Q: The target is carbon monoxide dehydrogenase from bacteria.
Target sequence: MKIEGSYTFQAPREKVWTALLDPQIIAQCVPGCEGLKEVGPDQYEATMKIGIASVQGAYKGKIRIKDKRAPEHYVLSGEGTGGPGFMQGDVAIDLTEENGKTILKYSAEPKIGGLIAGLGQRMLGGVAKMMVEQFFKKVESLV
Starting minibinder: SPHSEEEEIEEALIFTIAFLEIMLKFLEEMLYEVKEKLDESEEDDGTDEKEERIEELEEMIPYVKKMRDELVKLLKARQ

The predicted pose of the binder on its target:
């Protein structure tokens, strides 16, 4: 499955870059995120509150930023998202500036297996694009 | 090892259920916001687009909920 698209921020690239790499801003943009803590250089641990059945409680995930070229490019890599039969992959983020606005292009080719594949590729792709759009909209409100 | 394999399956179920919950939170938040903007009636353009977005969300959310609920049942059966 390939997930790609773009989002246009009504802000200069340097401001968008700063917001995207600010863990306090990013934590506000993910529902259920209680915090995003830097645990090493370009390494973060997210704490997520989950409130359903056997998964009730706090869940932790690890995130790494790779290939960073400020203010135009980075790769987002999930550490610990690769449980057996789950999603693996990196997300490439590219920023360009036109007329004082920032065009963000994202690209991922996650390997989705096991249980989540039951949603189907089209449904997963549609949901993923909506989630990404909502996420960037929230980030823009905090730029 | 067989012990490690069963733990990996249960961990995959738990993680997948958690991921679906996050998806649902995003989708339900989007649905609420689009419906709220549609009710405001202060902007004329984009009404058809908002209604189409609502239809998409109202179609997707039940499918994601159904999958989550099926995985929760599977997890409970293993415990």
């Amino acid at each position: 499955m390939k997930i790609e698209g773009s989002y246009t921020f009504q802000a200069p690239r340097e401001k968008v870059w700063t917001a995207l790499l600010d863990p306090q801003i990013i934590a506000q943009c993910v529902p259920g995120c209680e915090g995003l803590k830097e645990v090493g250089p370009d390494q973060y641990e997210a704490t997520m509150k989950i409130g359903i059945a056997s998964v009730q409680g706090a869940y932790k995930g690890k995130i790494r930023i790779k290939d960073k070229r400020a203010p135009e490019h980075y790769v987002l890599s999930g550490e610990g998202t690769g449980g057996p039969g789950f999603m693996q992959g990196d997300v490439a983020i590219d920023l360009t500036e036109e007329n004082g606005k920032t065009i963000l292009k994202y690209s991922a080719e996650p390997k989705i297996g096991g249980l989540i594949a039951g949603l189907g590729q089209r449904m997963l792709g549609g949901v993923a694009k909506m989630m990404v759009e909502q996420f960037f909209k929230k980030v823009e409100s905090l730029v | 090892s067989p012990h490690s394999e069963e733990e990996e399956i249960e961990e995959a179920l738990i993680f997948t259920i958690a991921f679906l919950e996050i998806m649902l939170k995003f989708l339900e938040e989007m649905l609420y916001e689009v419906k709220e903007k549609l009710d405001e009636s202060e902007e004329d353009d984009g009404t058809d687009e908002k209604e189409e977005r609502i239809e998409e969300l109202e179609e997707m959310i039940p499918y994601v909920k159904k999958m989550r609920d099926e995985l929760v049942k599977l997890l409970k059966a293993r415990q």
The complexes are computer models, and every binding outcome here is predicted from them, not measured. Take the first design, I17V with M30W: beneficial, detrimental or neutral?

A: Detrimental, by prediction, so the template stays as it is. Both residues sit on the binder's first helix. I17 packs against V55 of the target, and M30 lies on the target's M130 and Q134. With both mutations, the model no longer settles on a clear placement. Tryptophan's bulk may be hard to fit at 30, but I17V came along with it, so the blame can't be assigned.

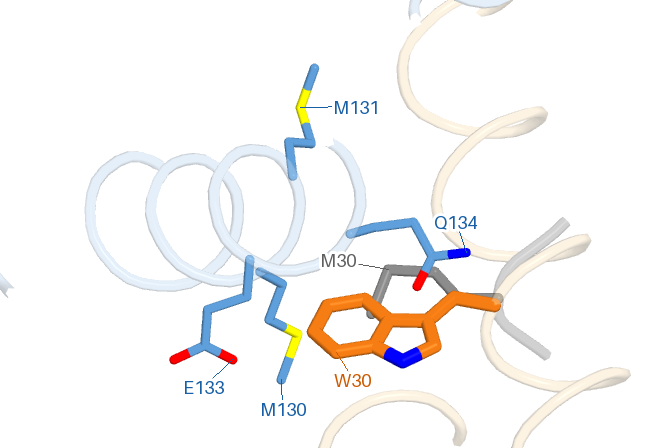
M30W beside target residues M130, M131, E133 and Q134; old side chain gray, new one orange, target residues blue. Only one of the repeated predictions is pictured each time, with dashes for its possible hydrogen bonds; the text goes by what most predictions agree on, which may be fewer bonds.

Q: Next, L27M with V64W. Could the pair give the binder a tighter hold on the target?

A: No, a looser hold is predicted, and the template is unchanged. L27, on helix 1, packs on the target's V127 and M130. V64, on helix 2, only grazes L119. The variant's binding mode comes out uncertain, so its new contacts can't be read. A large tryptophan replacing a small valine may crowd that spot, though L27M could contribute too.

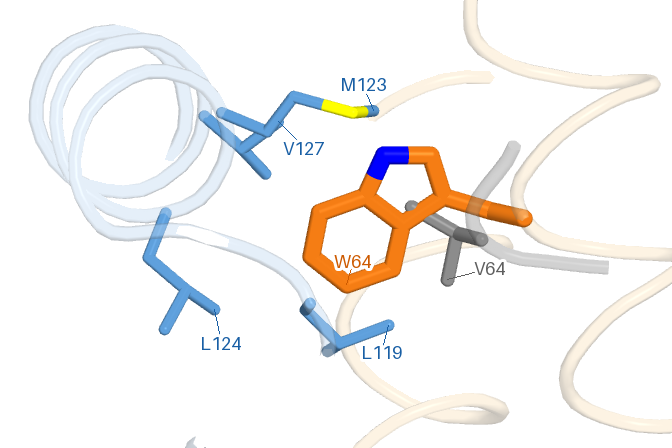
V64W beside target residues L119, M123, L124 and V127.

Q: Would the E33H, M67L variant outcompete the template for the target?

A: No, plausibly it would lose, according to the predictions. In the template, E33 hydrogen-bonds to the target's Q134 and forms a salt bridge with its K137. M67, on helix 2, covers L115, I116, G118 and L119. The modelled interface becomes unreliable with both changed. Histidine lacks glutamate's full negative charge, which probably weakens the pairing with K137, but the two mutations aren't separated.

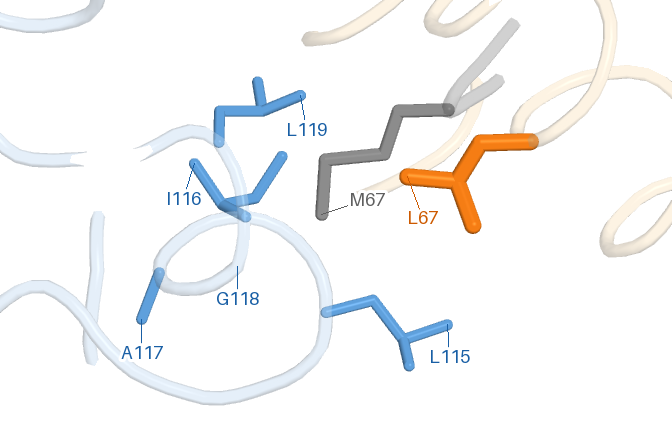
M67L beside target residues L115, I116, A117, G118 and L119.

Q: F19Y with E21F: which label fits?

A: Detrimental, as predicted, and neither mutation is kept. F19 packs on the target's F86, M87 and I116, while E21 rests against I52. The model can't place the double mutant with any certainty. Tyrosine brings a polar hydroxyl to a greasy patch, a possible cost, but E21F may matter as much.

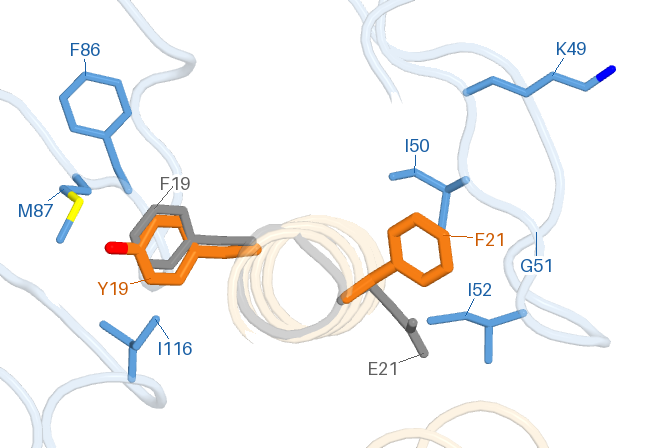
F19Y and E21F beside target residues K49, I50, G51, I52, F86, M87 and I116.

Q: Could L13M plus Q79N tighten the hold?

A: No, the predicted hold stays similar, and the template stands. M13 packs on the target's L115 just as L13 did. At the far end of the binder, Q79 had only a faint touch on S54, and N79 has no steady contact. Nearby, L20 and M23 gain L119 while M67 loses I116. Leucine and methionine are both greasy and similar in size, which probably explains the even result.

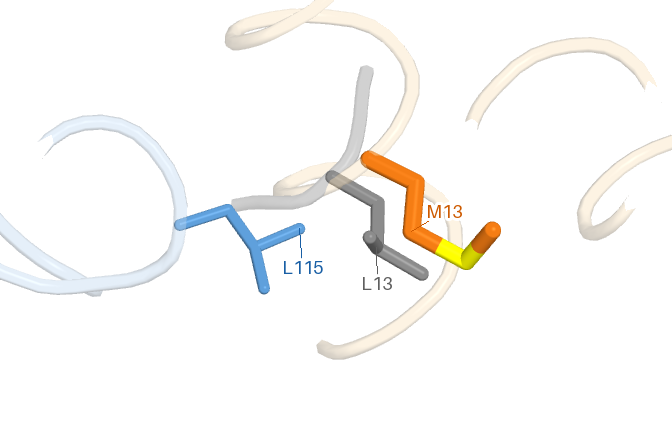
L13M beside target residue L115.

Q: Would the I14W, F26Y variant outcompete the template?

A: Plausibly not; the predictions have them evenly matched, so the template remains. W14 reaches more of the target than I14 did, adding I50, Q56 and G57 to V55. Y26 keeps all of F26's packing, on P31, M131, Q134 and F135, and its side chain adds a hydrogen bond to the backbone of C29. Yet the extra contacts bring no predicted gain, and the contacts don't show why.

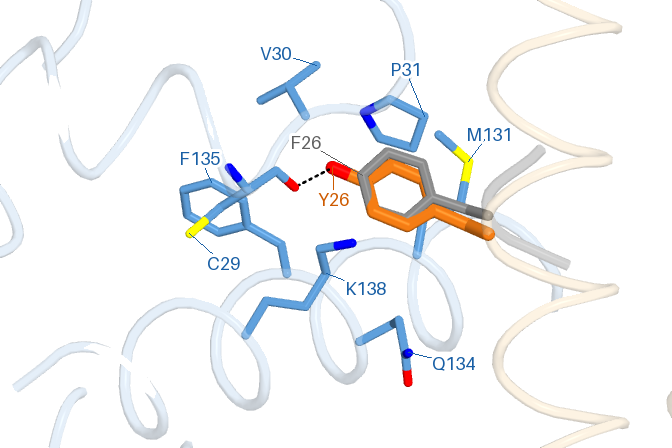
F26Y beside target residues C29, V30, P31, M131, Q134, F135 and K138.

Q: Now F26M with V72A. Beneficial, detrimental or neutral?

A: Detrimental, on the predictions, and F26 stays in the template. That phenylalanine packs on the target's P31, M131, Q134 and F135. V72, on helix 2, has no steady target contact. The variant gets no dependable modelled placement. Since tyrosine held even at 26, an aromatic ring may be what this pocket favors, although V72A isn't ruled out as a cause.

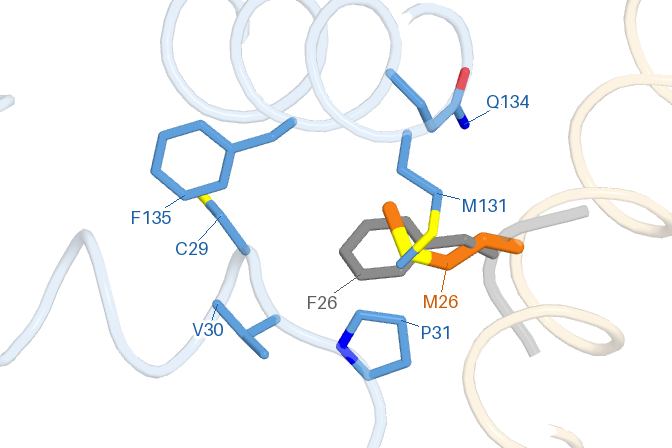
F26M beside target residues C29, V30, P31, M131, Q134 and F135.

Q: Could T16I and E56V together give a tighter hold?

A: No, the hold is predicted to stay similar, and the template is kept. I16 trades T16's contacts with the target's L115 and I116 for packing on F86. V56 merely skims M130, where E56 packed. Elsewhere, A12 gains P84 and L75 gains V55, while I17 loses V55 and M60 loses G126. Those gains and losses may roughly cancel.

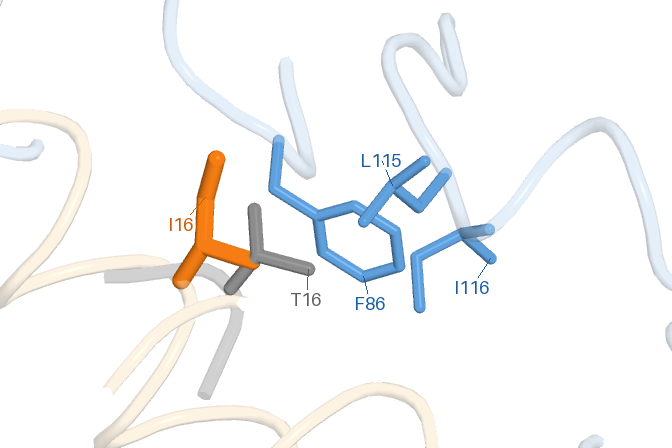
T16I beside target residues F86, L115 and I116.

Q: Would M60Q with M67H outcompete the template?

A: Plausibly not; they look evenly matched in the predictions, and neither mutation carries forward. Q60 still packs on the target's M123 and M130, swapping G126 for V127. H67 gives up packing on L115 and I116, keeps G118 and L119, and makes a side-chain hydrogen bond to the backbone of L115. L20 also picks up L119. The new polar contact may make up for the lost greasy ones.

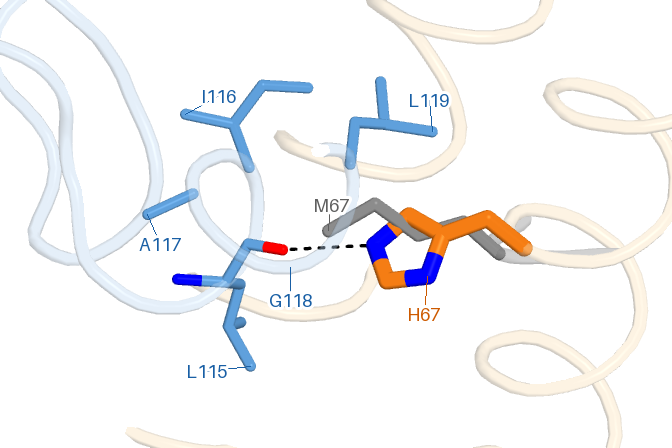
M67H beside target residues L115, I116, A117, G118 and L119.

Q: What label suits the triple change A12L, F15L and E33P?

A: Detrimental, again as a prediction, so the template is untouched. A12 lightly touches the target's P84 and L115, F15 packs on F86, and E33 holds Q134 and K137. With all three altered, no trustworthy arrangement emerges. Proline tends to break helices and removes the charge that pairs with K137, but the losses at 12 and 15 can't be told apart from it.

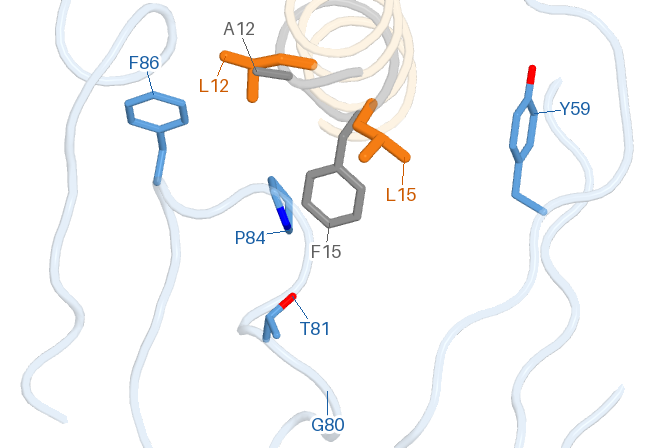
F15L and A12L beside target residues Y59, G80, T81, P84 and F86.

Q: Could E8G and E33A tighten the binder's grip?

A: No, a looser hold is predicted, and the template keeps both glutamates. E8 has no steady contact with the target, whereas E33 bonds to Q134 and bridges to K137. The model is unsure how this variant sits. Alanine can't make either polar contact, a likely cost, though glycine at 8 might loosen the helix.

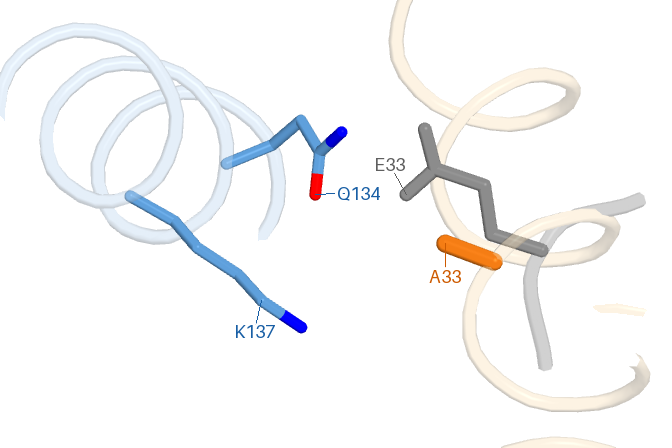
E33A beside target residues Q134 and K137.

Q: Would F15W with F26M outcompete the template?

A: No, plausibly it would lose, the predictions suggest. F15 packs on the target's F86, and F26 fills the space around P31, M131, Q134 and F135. The pair leaves the modelled pose in doubt, as the earlier design with F26M did. Losing the ring at 26 is a plausible cause, while F15W's share stays unknown.

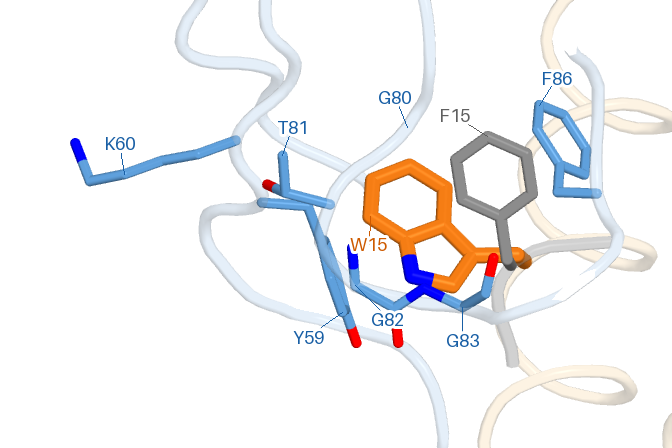
F15W beside target residues Y59, K60, G80, T81, G82, G83 and F86.

Q: A12D with K25G: beneficial, detrimental or neutral?

A: Beneficial, by prediction, and both mutations enter the template. A12 only brushed the target's P84 and L115. D12 packs on both, and its side chain hydrogen-bonds to the backbones of G85 and L115. K25 packed on P31, which G25 scarcely meets. F15 gains G85 and I116 and L20 gains L119, while M60 loses G126 and M67 loses L115 and I116. Aspartate's polar bonds to the loops may help, but K25G isn't tested apart.

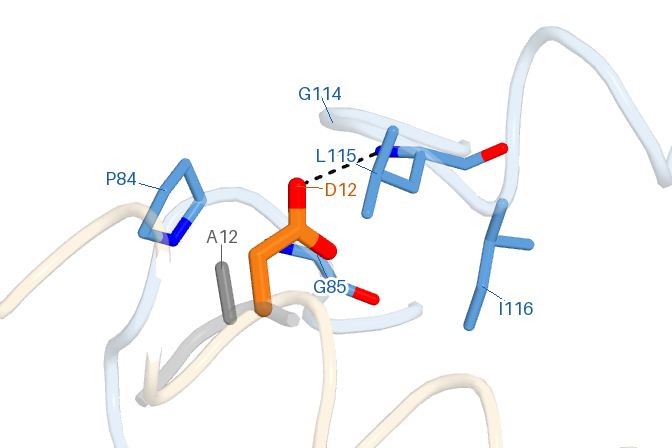
A12D beside target residues P84, G85, G114, L115 and I116.

Q: On that new template, could I14K and M67F give a tighter hold?

A: Yes, a tighter hold is predicted, and both join the template. I14 had slipped to a faint touch on the target's I50, and K14 has an equally faint one on Y59. M67 packed on L119 and M123; F67 packs on G118 and L119. L20 gains I116, M23 gains L119 and M60 gains M123, although D12 loses its contact with P84 and its bonds to G85 and L115. The flat ring at 67 may suit the glycine there, but the two mutations arrive together.

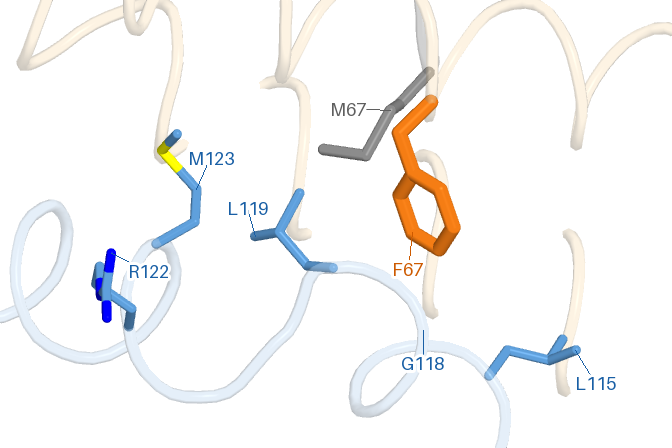
M67F beside target residues L115, G118, L119, R122 and M123.

Q: Would T16S with L57A outcompete this template?

A: Plausibly not; the predictions rate them level, so neither is kept. S16 loses L115 but stays on the target's I116, adding a side-chain hydrogen bond to its backbone. A57 hardly meets M130, where L57 packed. D12 regains P84 and the bond to L115's backbone and adds G114, while Y63 loses its bond to the backbone of L119. The small polar contacts may offset the lost greasy surface.

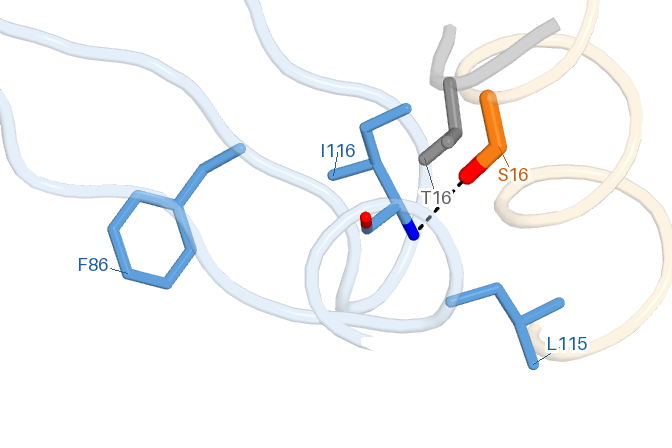
T16S beside target residues F86, L115 and I116.

Q: M30A with Y63G: which label?

A: Neutral, as predicted, and the template doesn't change. A30 keeps Q134 of the target but drops M130. G63 loses the hydrogen bond to L119's backbone and leaves only traces of contact with L119 and M123. E29 gains a hydrogen bond to Q134, which might compensate in part; the contacts don't fully explain the even result.

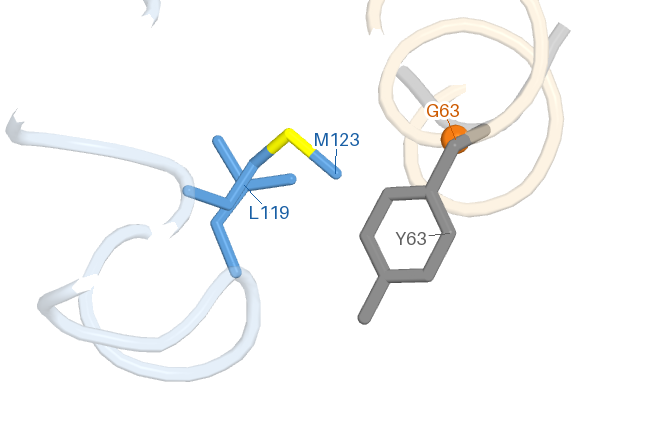
Y63G beside target residues L119 and M123.

Q: And E11A, F19V and L74M together: a tighter hold?

A: Yes, a tighter hold is predicted, and all three are carried forward. E11 just grazed the target's G82, while A11 packs on it. V19 trades F86 for M87 and keeps I116. Residue 74 has no steady target contact before or after. D12 now packs on P84 and G114 and shares a backbone-to-backbone hydrogen bond with G82, though Y63 loses its bond to L119. Smaller, uncharged side chains may allow a closer fit, but no single mutation can claim the gain.

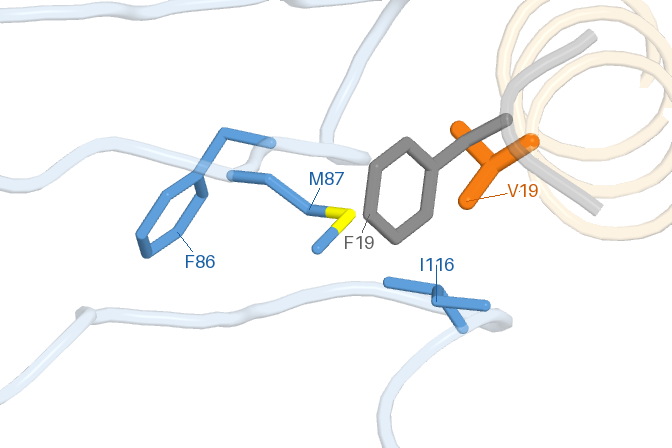
F19V beside target residues F86, M87 and I116.

Q: Which design ends up best?

A: This last one, predicted to bind far better than the starting design.
Final binder: SPHSEEEEIEADLKFTIAVLEIMLGFLEEMLYEVKEKLDESEEDDGTDEKEERIEELEEMIPYVKKFRDELVKMLKARQ

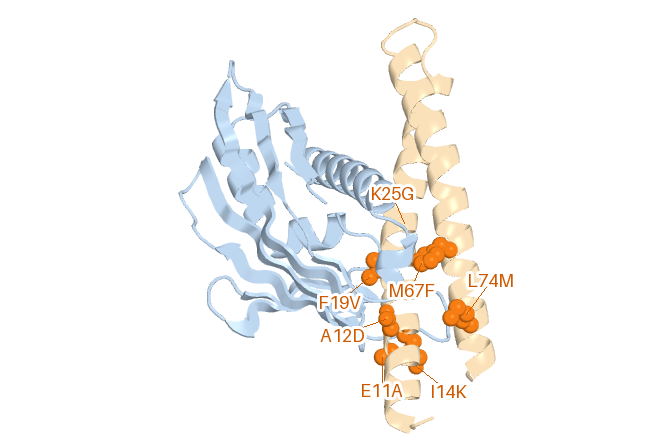
The whole final complex, target pale blue and binder pale orange, with side chains that differ from the start as orange spheres.

Q: So what does this target want from a binder?

A: The predictions favor a greasy first helix with charges at its edges. F15 covers the target's G80 to M87 stretch, and F26 sits among C29, P31, M131 and F135. An aromatic ring looks safest at 26: tyrosine held even, while both designs with methionine fell. Leucine and tryptophan at 15 also appeared only in losing designs, always with partners.

Near the target's glycine-rich loops, small or polar residues do well, with A11 on G82 and D12 bonding to backbone. V19 suits M87 and I116 in the best design. On helix 2, F67 covers G118 and L119, and L57 and M60 lie on M130.

Acids should face the target's lysines: E29 meets K138 and E33 meets K137. Histidine, proline and alanine at 33 all came in losing designs, though never alone. R53 pairs with E133. K37 sits close to K137 with the same charge, a spot worth avoiding, though no design tests it. Tryptophan at 30 or 64 also looks risky, again with partners that blur the lesson.